Target, FeoA domain protein from *Clostridium baratii* (possibly just one domain of it): MELINLKPGEHGIIDSIKGDSKLTKRLLALGCIEGTEIIMKMAAPLGDPLIINFRGFDLAIRKKDAKNIILLA
Binder, the starting nanobody: QVQLQESGGGLVQAGGSLRLSCAASGSSFILLEAGWYRQAPGKEREFVAAIRDDGRIKYADSVKGRFTISRDNAKNTVYLQMNSLKPEDTAVYYCAVIVLADLEMMYWGQGTQVTVSS

In silico complex, binder last:
Amino acid sequence: MELINLKPGEHGIIDSIKGDSKLTKRLLALGCIEGTEIIMKMAAPLGDPLIINFRGFDLAIRKKDAKNIILLA
Amino acid sequence: QVQLQESGGGLVQAGGSLRLSCAASGSSFILLEAGWYRQAPGKEREFVAAIRDDGRIKYADSVKGRFTISRDNAKNTVYLQMNSLKPEDTAVYYCAVIVLADLEMMYWGQGTQVTVSS
């Protein structure tokens, strides 16, 4: 299940993060990795990025990058 | 870390105008998107207006033609000009921003009360 399929208020657990991008490395440094619970908060008003909550942080994830974040079913 | 300071709220008669300001301050960052949301007593927080760094703008249908959002990039400040105010516009107005520093992050202001009397 991709992160982009989560509706506002739903949460998921990260199964995998594809690629070796700058974003992937920064998420790893914050501990936002496999097994992490996240909450979908909202899409930004103009439709991109998505706002997800991770341990109290409101991260803005672009939809192109969200395709690389896979959630457990 | 980014801090937001909202100002410009208050009490105004129906048909009147107010101008809200939201100044973003903190360590080095780029202000990608800024906007306004509002929450009336007993209601959910709702979208009002947003403006991106590329100039794209969006308004909620309920405020189109009456409210104008703008930004001053040199001051990292966003403005909401509210004209033809109605009692239904009474709410706490919150500034929200998406900034780029090490990561893209969303921050919320503390809110400013707008009260429109009939």
């Amino acid at each position: 299940m991709e992160l982009i399929n989560l509706k506002p208020g739903e949460h998921g657990i990260i199964d995998s993060i594809k690629g070796d991008s700058k974003l992937t490395k920064r998420l790893l440094a914050l501990g936002c990795i496999e097994g992490t619970e996240i909450i979908m908060k909202m899409a930004a008003p103009l439709g991109d990025p998505l706002i997800i909550n991770f341990r109290g942080f409101d991260l803005a994830i672009r939809k192109k990058d969200a395709k690389n974040i896979i959630l457990l079913a | 870390q980014v801090q937001l300071q909202e100002s410009g709220g208050g009490l105004v008669q129906a048909g009147g105008s107010l101008r809200l300001s939201c100044a973003a301050s903190g360590s080095s960052f780029i202000l990608l998107e800024a906007g306004w949301y509002r929450q009336a007593p007993g209601k959910e927080r709702e979208f009002v207006a947003a403006i991106r760094d590329d100039g794209r703008i969006k308004y909620a249908d309920s405020v189109k033609g009456r409210f104008t959002i703008s930004r001053d990039n040199a001051k990292n400040t966003v403005y909401l000009q509210m004209n033809s105010l109605k009692p239904e516009d009474t709410a706490v107005y919150y500034c929200a921003v998406i900034v780029l520093a090490d990561l893209e992050m969303m921050y919320w202001g503390q809110g400013t009360q707008v009260t429109v009397s009939s």

Numbering runs sequentially along each chain as shown, not by an antibody scheme. Nothing here was tested in a lab: the structures are modelled, and each effect was called from a structure prediction model's own score for the interface.

The site on the target is mostly greasy, with a charged rim. Helix residues L23, R26, A29 and L30 form one side, strand residues M42, I51 and F57 to I61 another, and the loops add A44, P45, L46, D48, P49 and R62. In the starting model, the binder's CDR3 did most of the work. L103 sat against target R26 and L30, M105 covered F57, D58 and L59, and the backbones of E104 and M106 hydrogen-bonded to those of A60 and D58. Binder framework residues Y37 and F47 met M42 and P45, while CDR2 residues A50, R52 and K58 covered P45 and L46. Binder R52 also sat near target R62, two positive charges close together.

Each variant below was built on the current lead, which at first was the starting nanobody.

### M106->A

M106, in CDR3, had its side chain against target M42 and I51, while its backbone hydrogen-bonded to that of D58. Per the model, binding after M106->A, relative to the current lead, moved downward. The backbone bond and the I51 contact survived, but A106 no longer reached M42. Binder W108 picked up M42 and I98 picked up I51, while K58 lost its packing on P45. Alanine is probably too small to fill the space methionine had occupied. The lead stayed as it was.

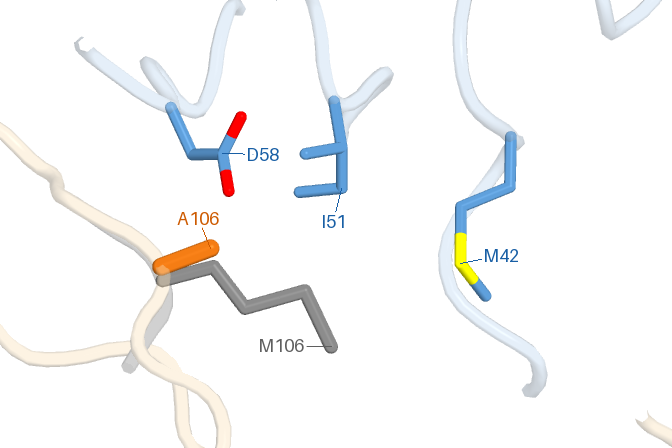
M106->A in close-up with target M42, I51 and D58; old side chain gray, new one orange, target residues blue. These views use one predicted model apiece and draw its polar contacts as dashes; some don't hold up in repeat predictions, and the text doesn't count them.

### E33->L, I98->L, D102->S, L103->F

E33, in CDR1, only grazed the target loop at A44, P45, L46 and D48. The other three sit in CDR3: I98 rested on P49, D102's backbone hydrogen-bonded to R26, and L103 lay against R26 and L30. The predicted outcome for these four substitutions, with the current lead as the point of comparison, was a large loss. The model gave no trustworthy placement for the new residues, so there are no contacts to reason from, and the blame can't be divided among the four. The lead was unchanged.

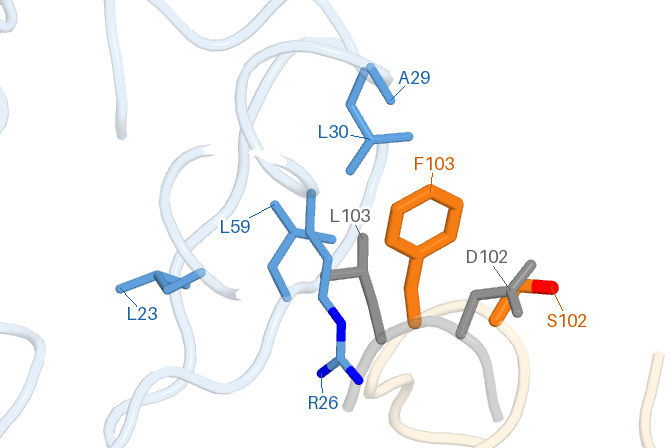
L103->F and D102->S in close-up, with target L23, R26, A29, L30 and L59.

### K58->W

K58, in CDR2, used its side chain to hydrogen-bond to the backbone of target P45, and also lay against P45 and L46. Once K58->W was made, the modelled interaction with the target was undermined, plainly though not drastically. W58 still covered L46 but lost both the hydrogen bond and the P45 contact. Tryptophan has plenty of surface but no positive charge, and it apparently couldn't replace what lysine did here. K58 stayed in the lead.

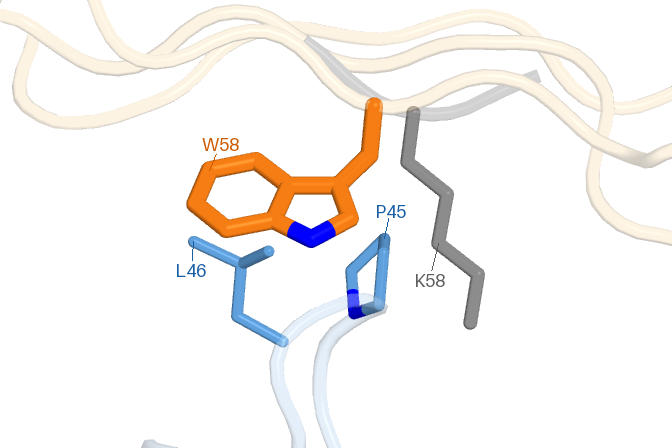
K58->W in close-up, with target P45 and L46.

### I98->D

I98, in CDR3, rested on target P49. When I98->D went into the binder, predicted affinity for the target fell sharply. The model no longer settled on a reliable arrangement, so there were no new contacts to read. The likely reason is simple: aspartate puts a negative charge where a greasy side chain had been sitting against a proline. The variant was dropped.

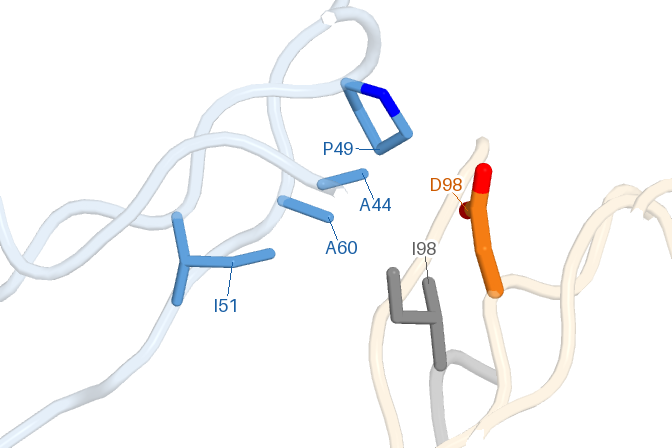
I98->D in close-up, with target A44, P49, I51 and A60.

### L103->G

L103, in CDR3, lay against R26 and L30 on the target's helices. After L103->G, the binder was predicted to hold on to the target much more loosely than the current lead did. The complex could not be placed with any certainty. Glycine has no side chain to offer L30, and it also makes a loop more flexible; either could have contributed. L103 stayed.

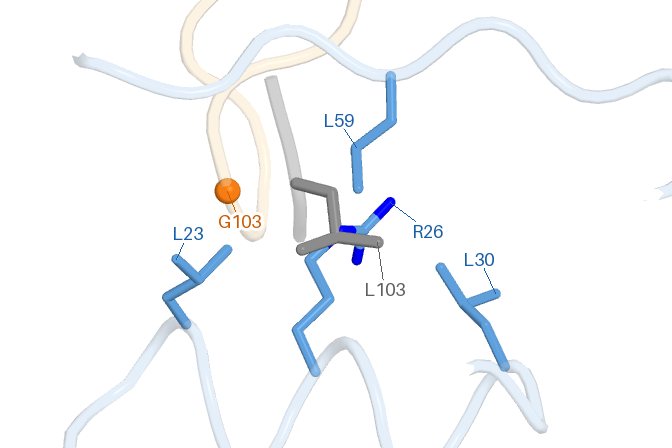
L103->G in close-up, with target L23, R26, L30 and L59.

### R56->K, I57->S, K58->G, D102->N

Three of these are in CDR2. R56 just brushed target L46, I57 had no steady contact, and K58 made the side-chain hydrogen bond to P45's backbone while covering P45 and L46. The fourth, D102 in CDR3, hydrogen-bonded to R26 through its backbone. My guess, going by the model, is that this set weakens binding a great deal. No dependable pose came out of it. K58->G removes a side chain that was doing visible work, but with four changes at once that remains a suspicion. None was kept.

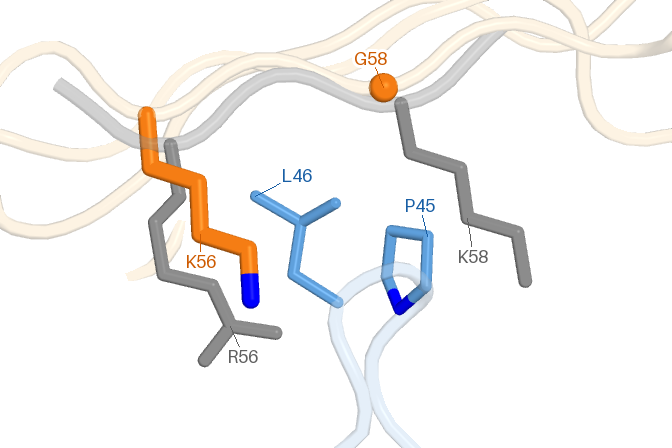
K58->G and R56->K in close-up, with target P45 and L46.

### M106->Y

This is the CDR3 position that covered target M42 and I51 and paired its backbone with D58's. Per the model, binding after M106->Y, relative to the current lead, moved far downward. The prediction lost its grip on how the two proteins meet. Tyrosine brings a bulky ring and a polar hydroxyl to a spot where methionine had touched nonpolar side chains, and one or both may have been unwelcome. Methionine stayed.

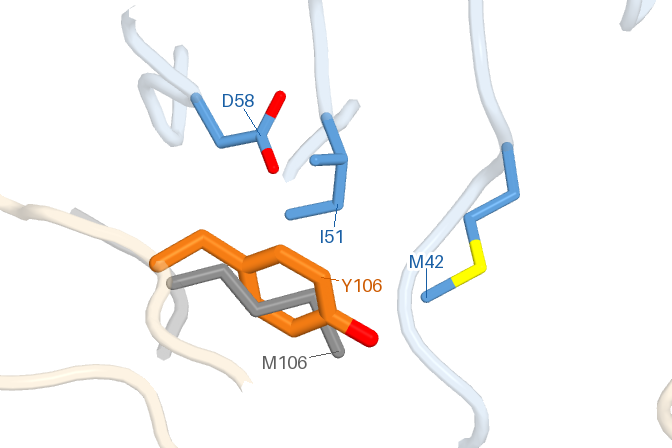
M106->Y in close-up, with target M42, I51 and D58.

### M106->L

Same position, same starting contacts: M42, I51 and the backbone bond to D58. The predicted outcome for M106->L, with the current lead as the point of comparison, was a loss, a plain one rather than a collapse. L106 kept I51 and the backbone bond but let go of M42. Leucine is just as greasy but shorter, so reach is the likely difference. The lead still carried M106.

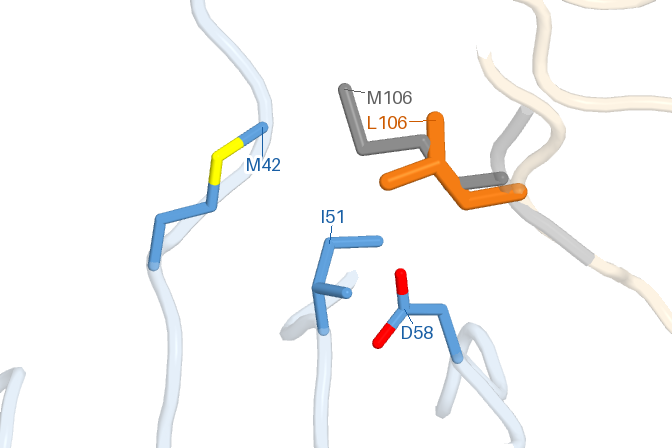
M106->L in close-up, with target M42, I51 and D58.

### E104->M

E104, in CDR3, formed a salt bridge with target R62, lay against A60, and hydrogen-bonded to A60 backbone to backbone. Once E104->M was made, the modelled interaction with the target was strengthened. The backbone bond held, and M104 now covered P49, A60 and the side chain of R62. It seems that the wider nonpolar contact was worth more to the model than the salt bridge it replaced. This substitution was carried forward, so the current lead now had M104.

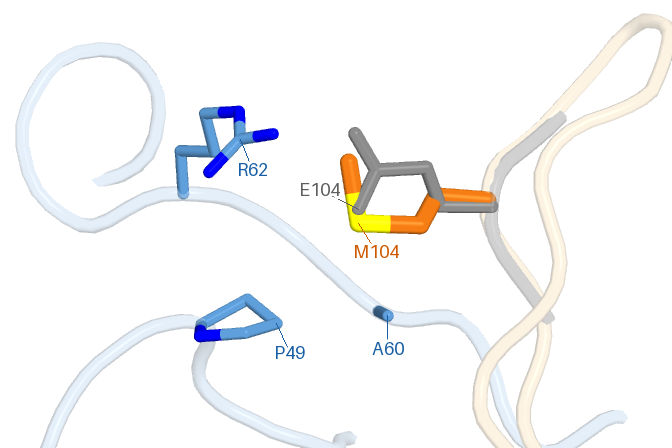
E104->M in close-up, with target P49, A60 and R62.

### A50->Y, R52->Y, I98->L, L103->A

In CDR2, A50 touched target P45 and R52 touched L46. In CDR3, I98 sat on P49 and L103 on R26 and L30. When these four went into the binder, predicted affinity for the target fell a long way. No interface came through clearly enough to describe. Two small-to-large or charged-to-aromatic swaps and two CDR3 changes arrived together, so the cause can't be isolated. The lead with M104 stood.

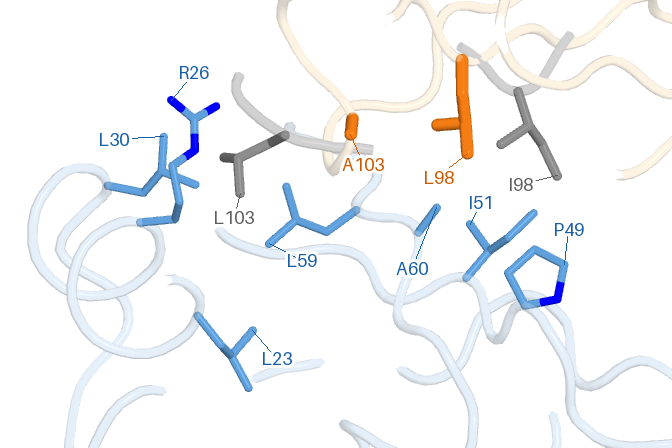
I98->L and L103->A in close-up, with target L23, R26, L30, P49, I51, L59 and A60.

### L103->R

L103 was still the residue lying against target R26 and L30. After L103->R, the binder was predicted to hold on to the target far more loosely than the current lead did. This time there were contacts to read. R103 kept L30 but not R26, and the neighboring D102 lost its backbone hydrogen bond to R26. Binder R52 did gain a side-chain hydrogen bond to D48's backbone, which evidently wasn't enough. Bringing a positive charge up to target R26 probably caused repulsion. The lead kept L103.

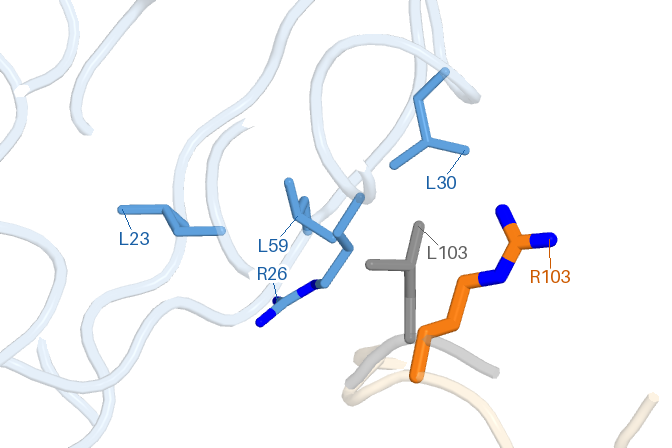
L103->R in close-up, with target L23, R26, L30 and L59.

### M104->F

M104, the methionine gained earlier, covered target P49, A60 and R62 and kept the backbone bond to A60. My guess, from the prediction, is that M104->F weakens binding severely. The model could not commit to a pose. Phenylalanine is nonpolar too, so greasiness alone doesn't decide this position; a stiff ring may simply fit worse than a flexible chain. M104 stayed.

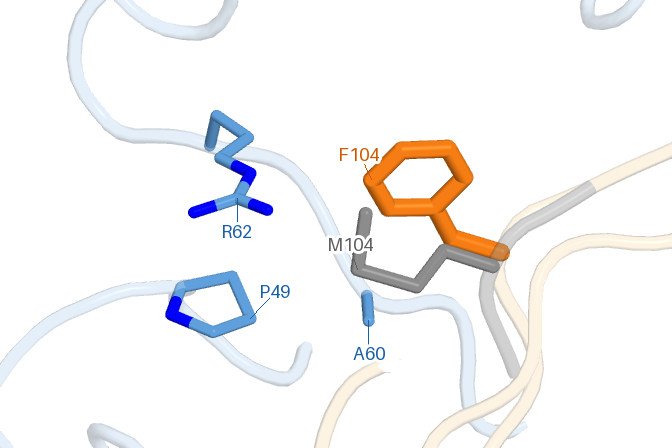
M104->F in close-up, with target P49, A60 and R62.

### D102->F

D102, in CDR3, had a single contact, its backbone hydrogen bond to target R26. Per the model, binding after D102->F, relative to the current lead, moved upward. The backbone bond remained, and the new ring lay across R26, A29 and L30. Nearby, L103 also reached L27, and R56 settled on L46. The likely gain is a large nonpolar side chain covering helix surface that aspartate had left bare. F102 joined M104 in the lead.

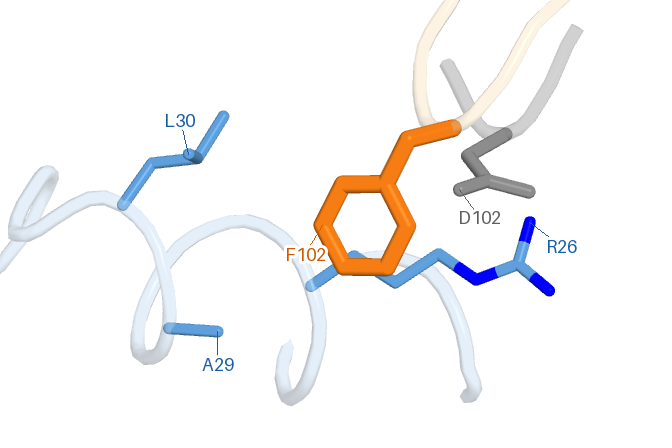
D102->F in close-up, with target R26, A29 and L30.

### L32->W, A101->Q, F102->L, M104->H

L32, in CDR1, and A101, in CDR3, only skimmed target R62 and R26 respectively. F102 covered R26, A29 and L30, and M104 covered P49, A60 and R62; both also had backbone hydrogen bonds, to R26 and A60. The predicted outcome for this set, with the current lead as the point of comparison, was a heavy loss. The modelled complex became too uncertain to interpret. Both recently gained side chains were replaced at once, so neither can be singled out. All four reverted.

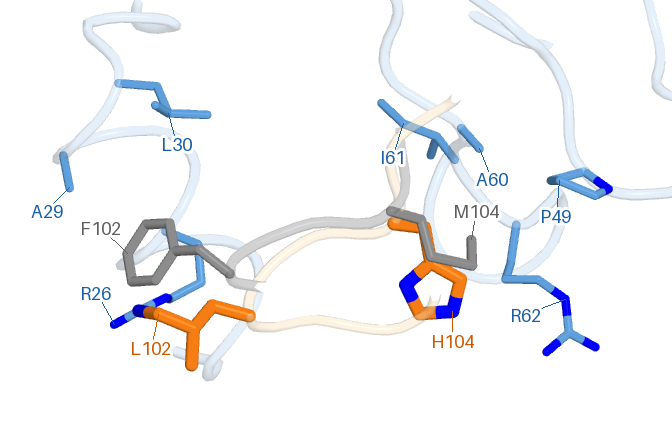
M104->H and F102->L in close-up, with target R26, A29, L30, P49, A60, I61 and R62.

### I98->M

I98 still rested on target P49. Once I98->M was made, the modelled interaction with the target was badly undermined. Oddly, the contacts looked fine: M98 kept P49 and added A60, and binder E33 picked up L46 while R56 let go of it. Those changes don't explain a drop of this size, and I'd rather leave it unexplained. I98 stayed.

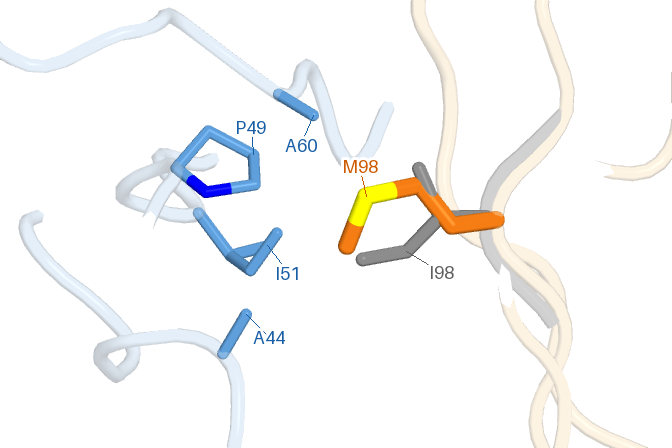
I98->M in close-up, with target A44, P49, I51 and A60.

### L103->F

In the current lead, L103 lay against target R26, L27, L30 and L59. When L103->F went into the binder, predicted affinity for the target fell steeply. F103 kept only R26 and L30, and the neighboring F102 lost A29 and L30. Two bulky rings side by side may have competed for the same stretch of helix. The lead kept L103.

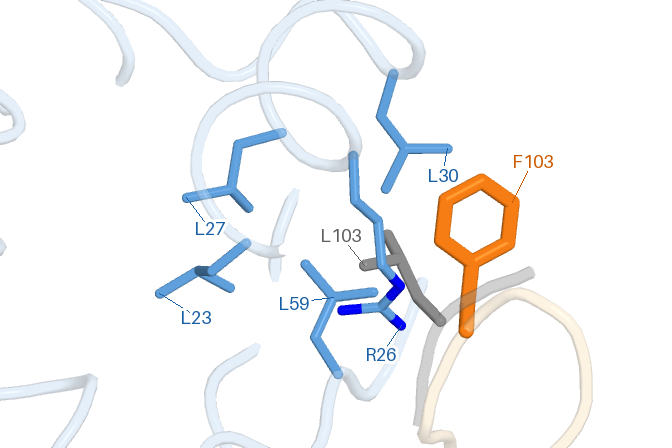
L103->F in close-up, with target L23, R26, L27, L30 and L59.

### R56->T, V99->T, L103->V, M106->F

R56, in CDR2, sat on target L46. In CDR3, V99 had no steady contact, L103 covered R26, L27, L30 and L59, and M106 covered M42 and I51 with its backbone bonded to D58's. After these four substitutions, the binder was predicted to hold on to the target more tightly than the current lead did. T56 kept L46, T99 still touched nothing steadily, and V103 narrowed to L30 alone. F106 kept M42, I51 and the backbone bond and added D58, while R52's side chain hydrogen-bonded to D48's backbone. F106's broader contact is a plausible contributor, but nothing separates it from the other three. All four were carried forward.

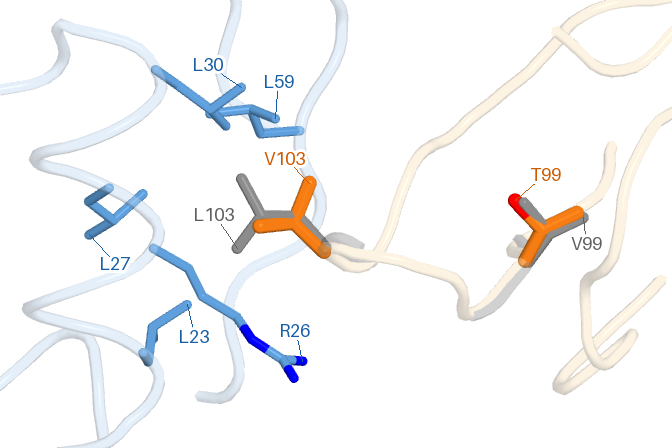
L103->V and V99->T in close-up, with target L23, R26, L27, L30 and L59.

### A50->L, R52->M, F102->N, M104->Y

A50 touched target P45, and R52 covered L46 while bonding to D48's backbone. F102 covered R26, A29 and L30, and M104 covered P49, A60, I61 and R62, each with its backbone hydrogen bond, to R26 and A60. My guess, again from the model, is that this set weakens binding greatly. No arrangement could be trusted afterward. Four working contacts were disturbed together, so the fault can't be assigned. The lead stood.

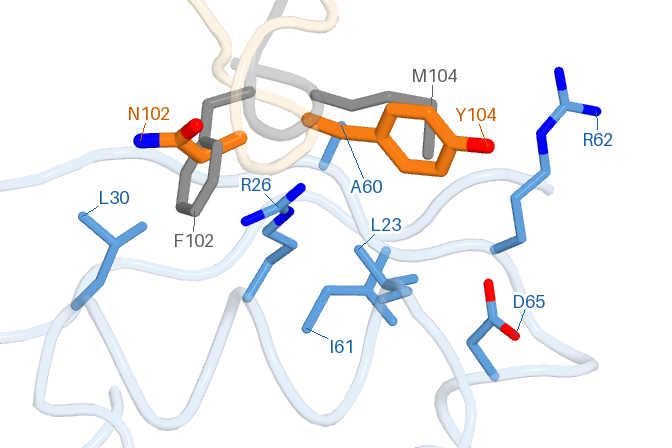
M104->Y and F102->N in close-up, with target L23, R26, L30, A60, I61, R62 and D65.

### Where it ended up

The best design overall was the lead carrying R56->T, V99->T, D102->F, L103->V, E104->M and M106->F, predicted to bind far better than the starting nanobody: QVQLQESGGGLVQAGGSLRLSCAASGSSFILLEAGWYRQAPGKEREFVAAIRDDGTIKYADSVKGRFTISRDNAKNTVYLQMNSLKPEDTAVYYCAVITLAFVMMFYWGQGTQVTVSS

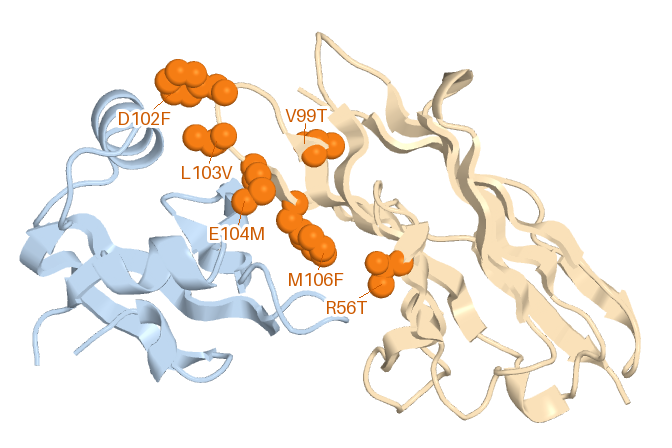
The whole final complex, target pale blue and binder pale orange, with the side chains that differ from the start as orange spheres.

### What this target seems to want

The predictions favor a mostly nonpolar CDR3 laid across the target's helix and strands, with CDR2 holding the P45 to D48 loop.

At 102, a large aromatic facing R26, A29 and L30 was favored over aspartate. At 103, keep the side chain modest and nonpolar: glycine, arginine and phenylalanine each failed badly alone, while valine was accepted as part of a group. At 104, a flexible nonpolar chain did best. Methionine beat glutamate despite the lost salt bridge, and phenylalanine failed on its own; histidine and tyrosine failed only in mixed sets, so they are less certain.

At 106, the side chain should be nonpolar and long enough to reach M42 as well as I51. Alanine and leucine fell short and tyrosine did much worse. Phenylalanine came in with a winning group, so its own merit is likely but unproven. At 98, keep isoleucine: aspartate and even methionine cost a lot, the latter for no visible reason.

In CDR2, keep K58 for its hydrogen bond to P45's backbone, since tryptophan couldn't stand in for it. A50 and R52 are best left alone too, though they were only ever changed in groups. Above all, avoid placing a positive charge at 103, near R26, or a negative one at 98, against P49.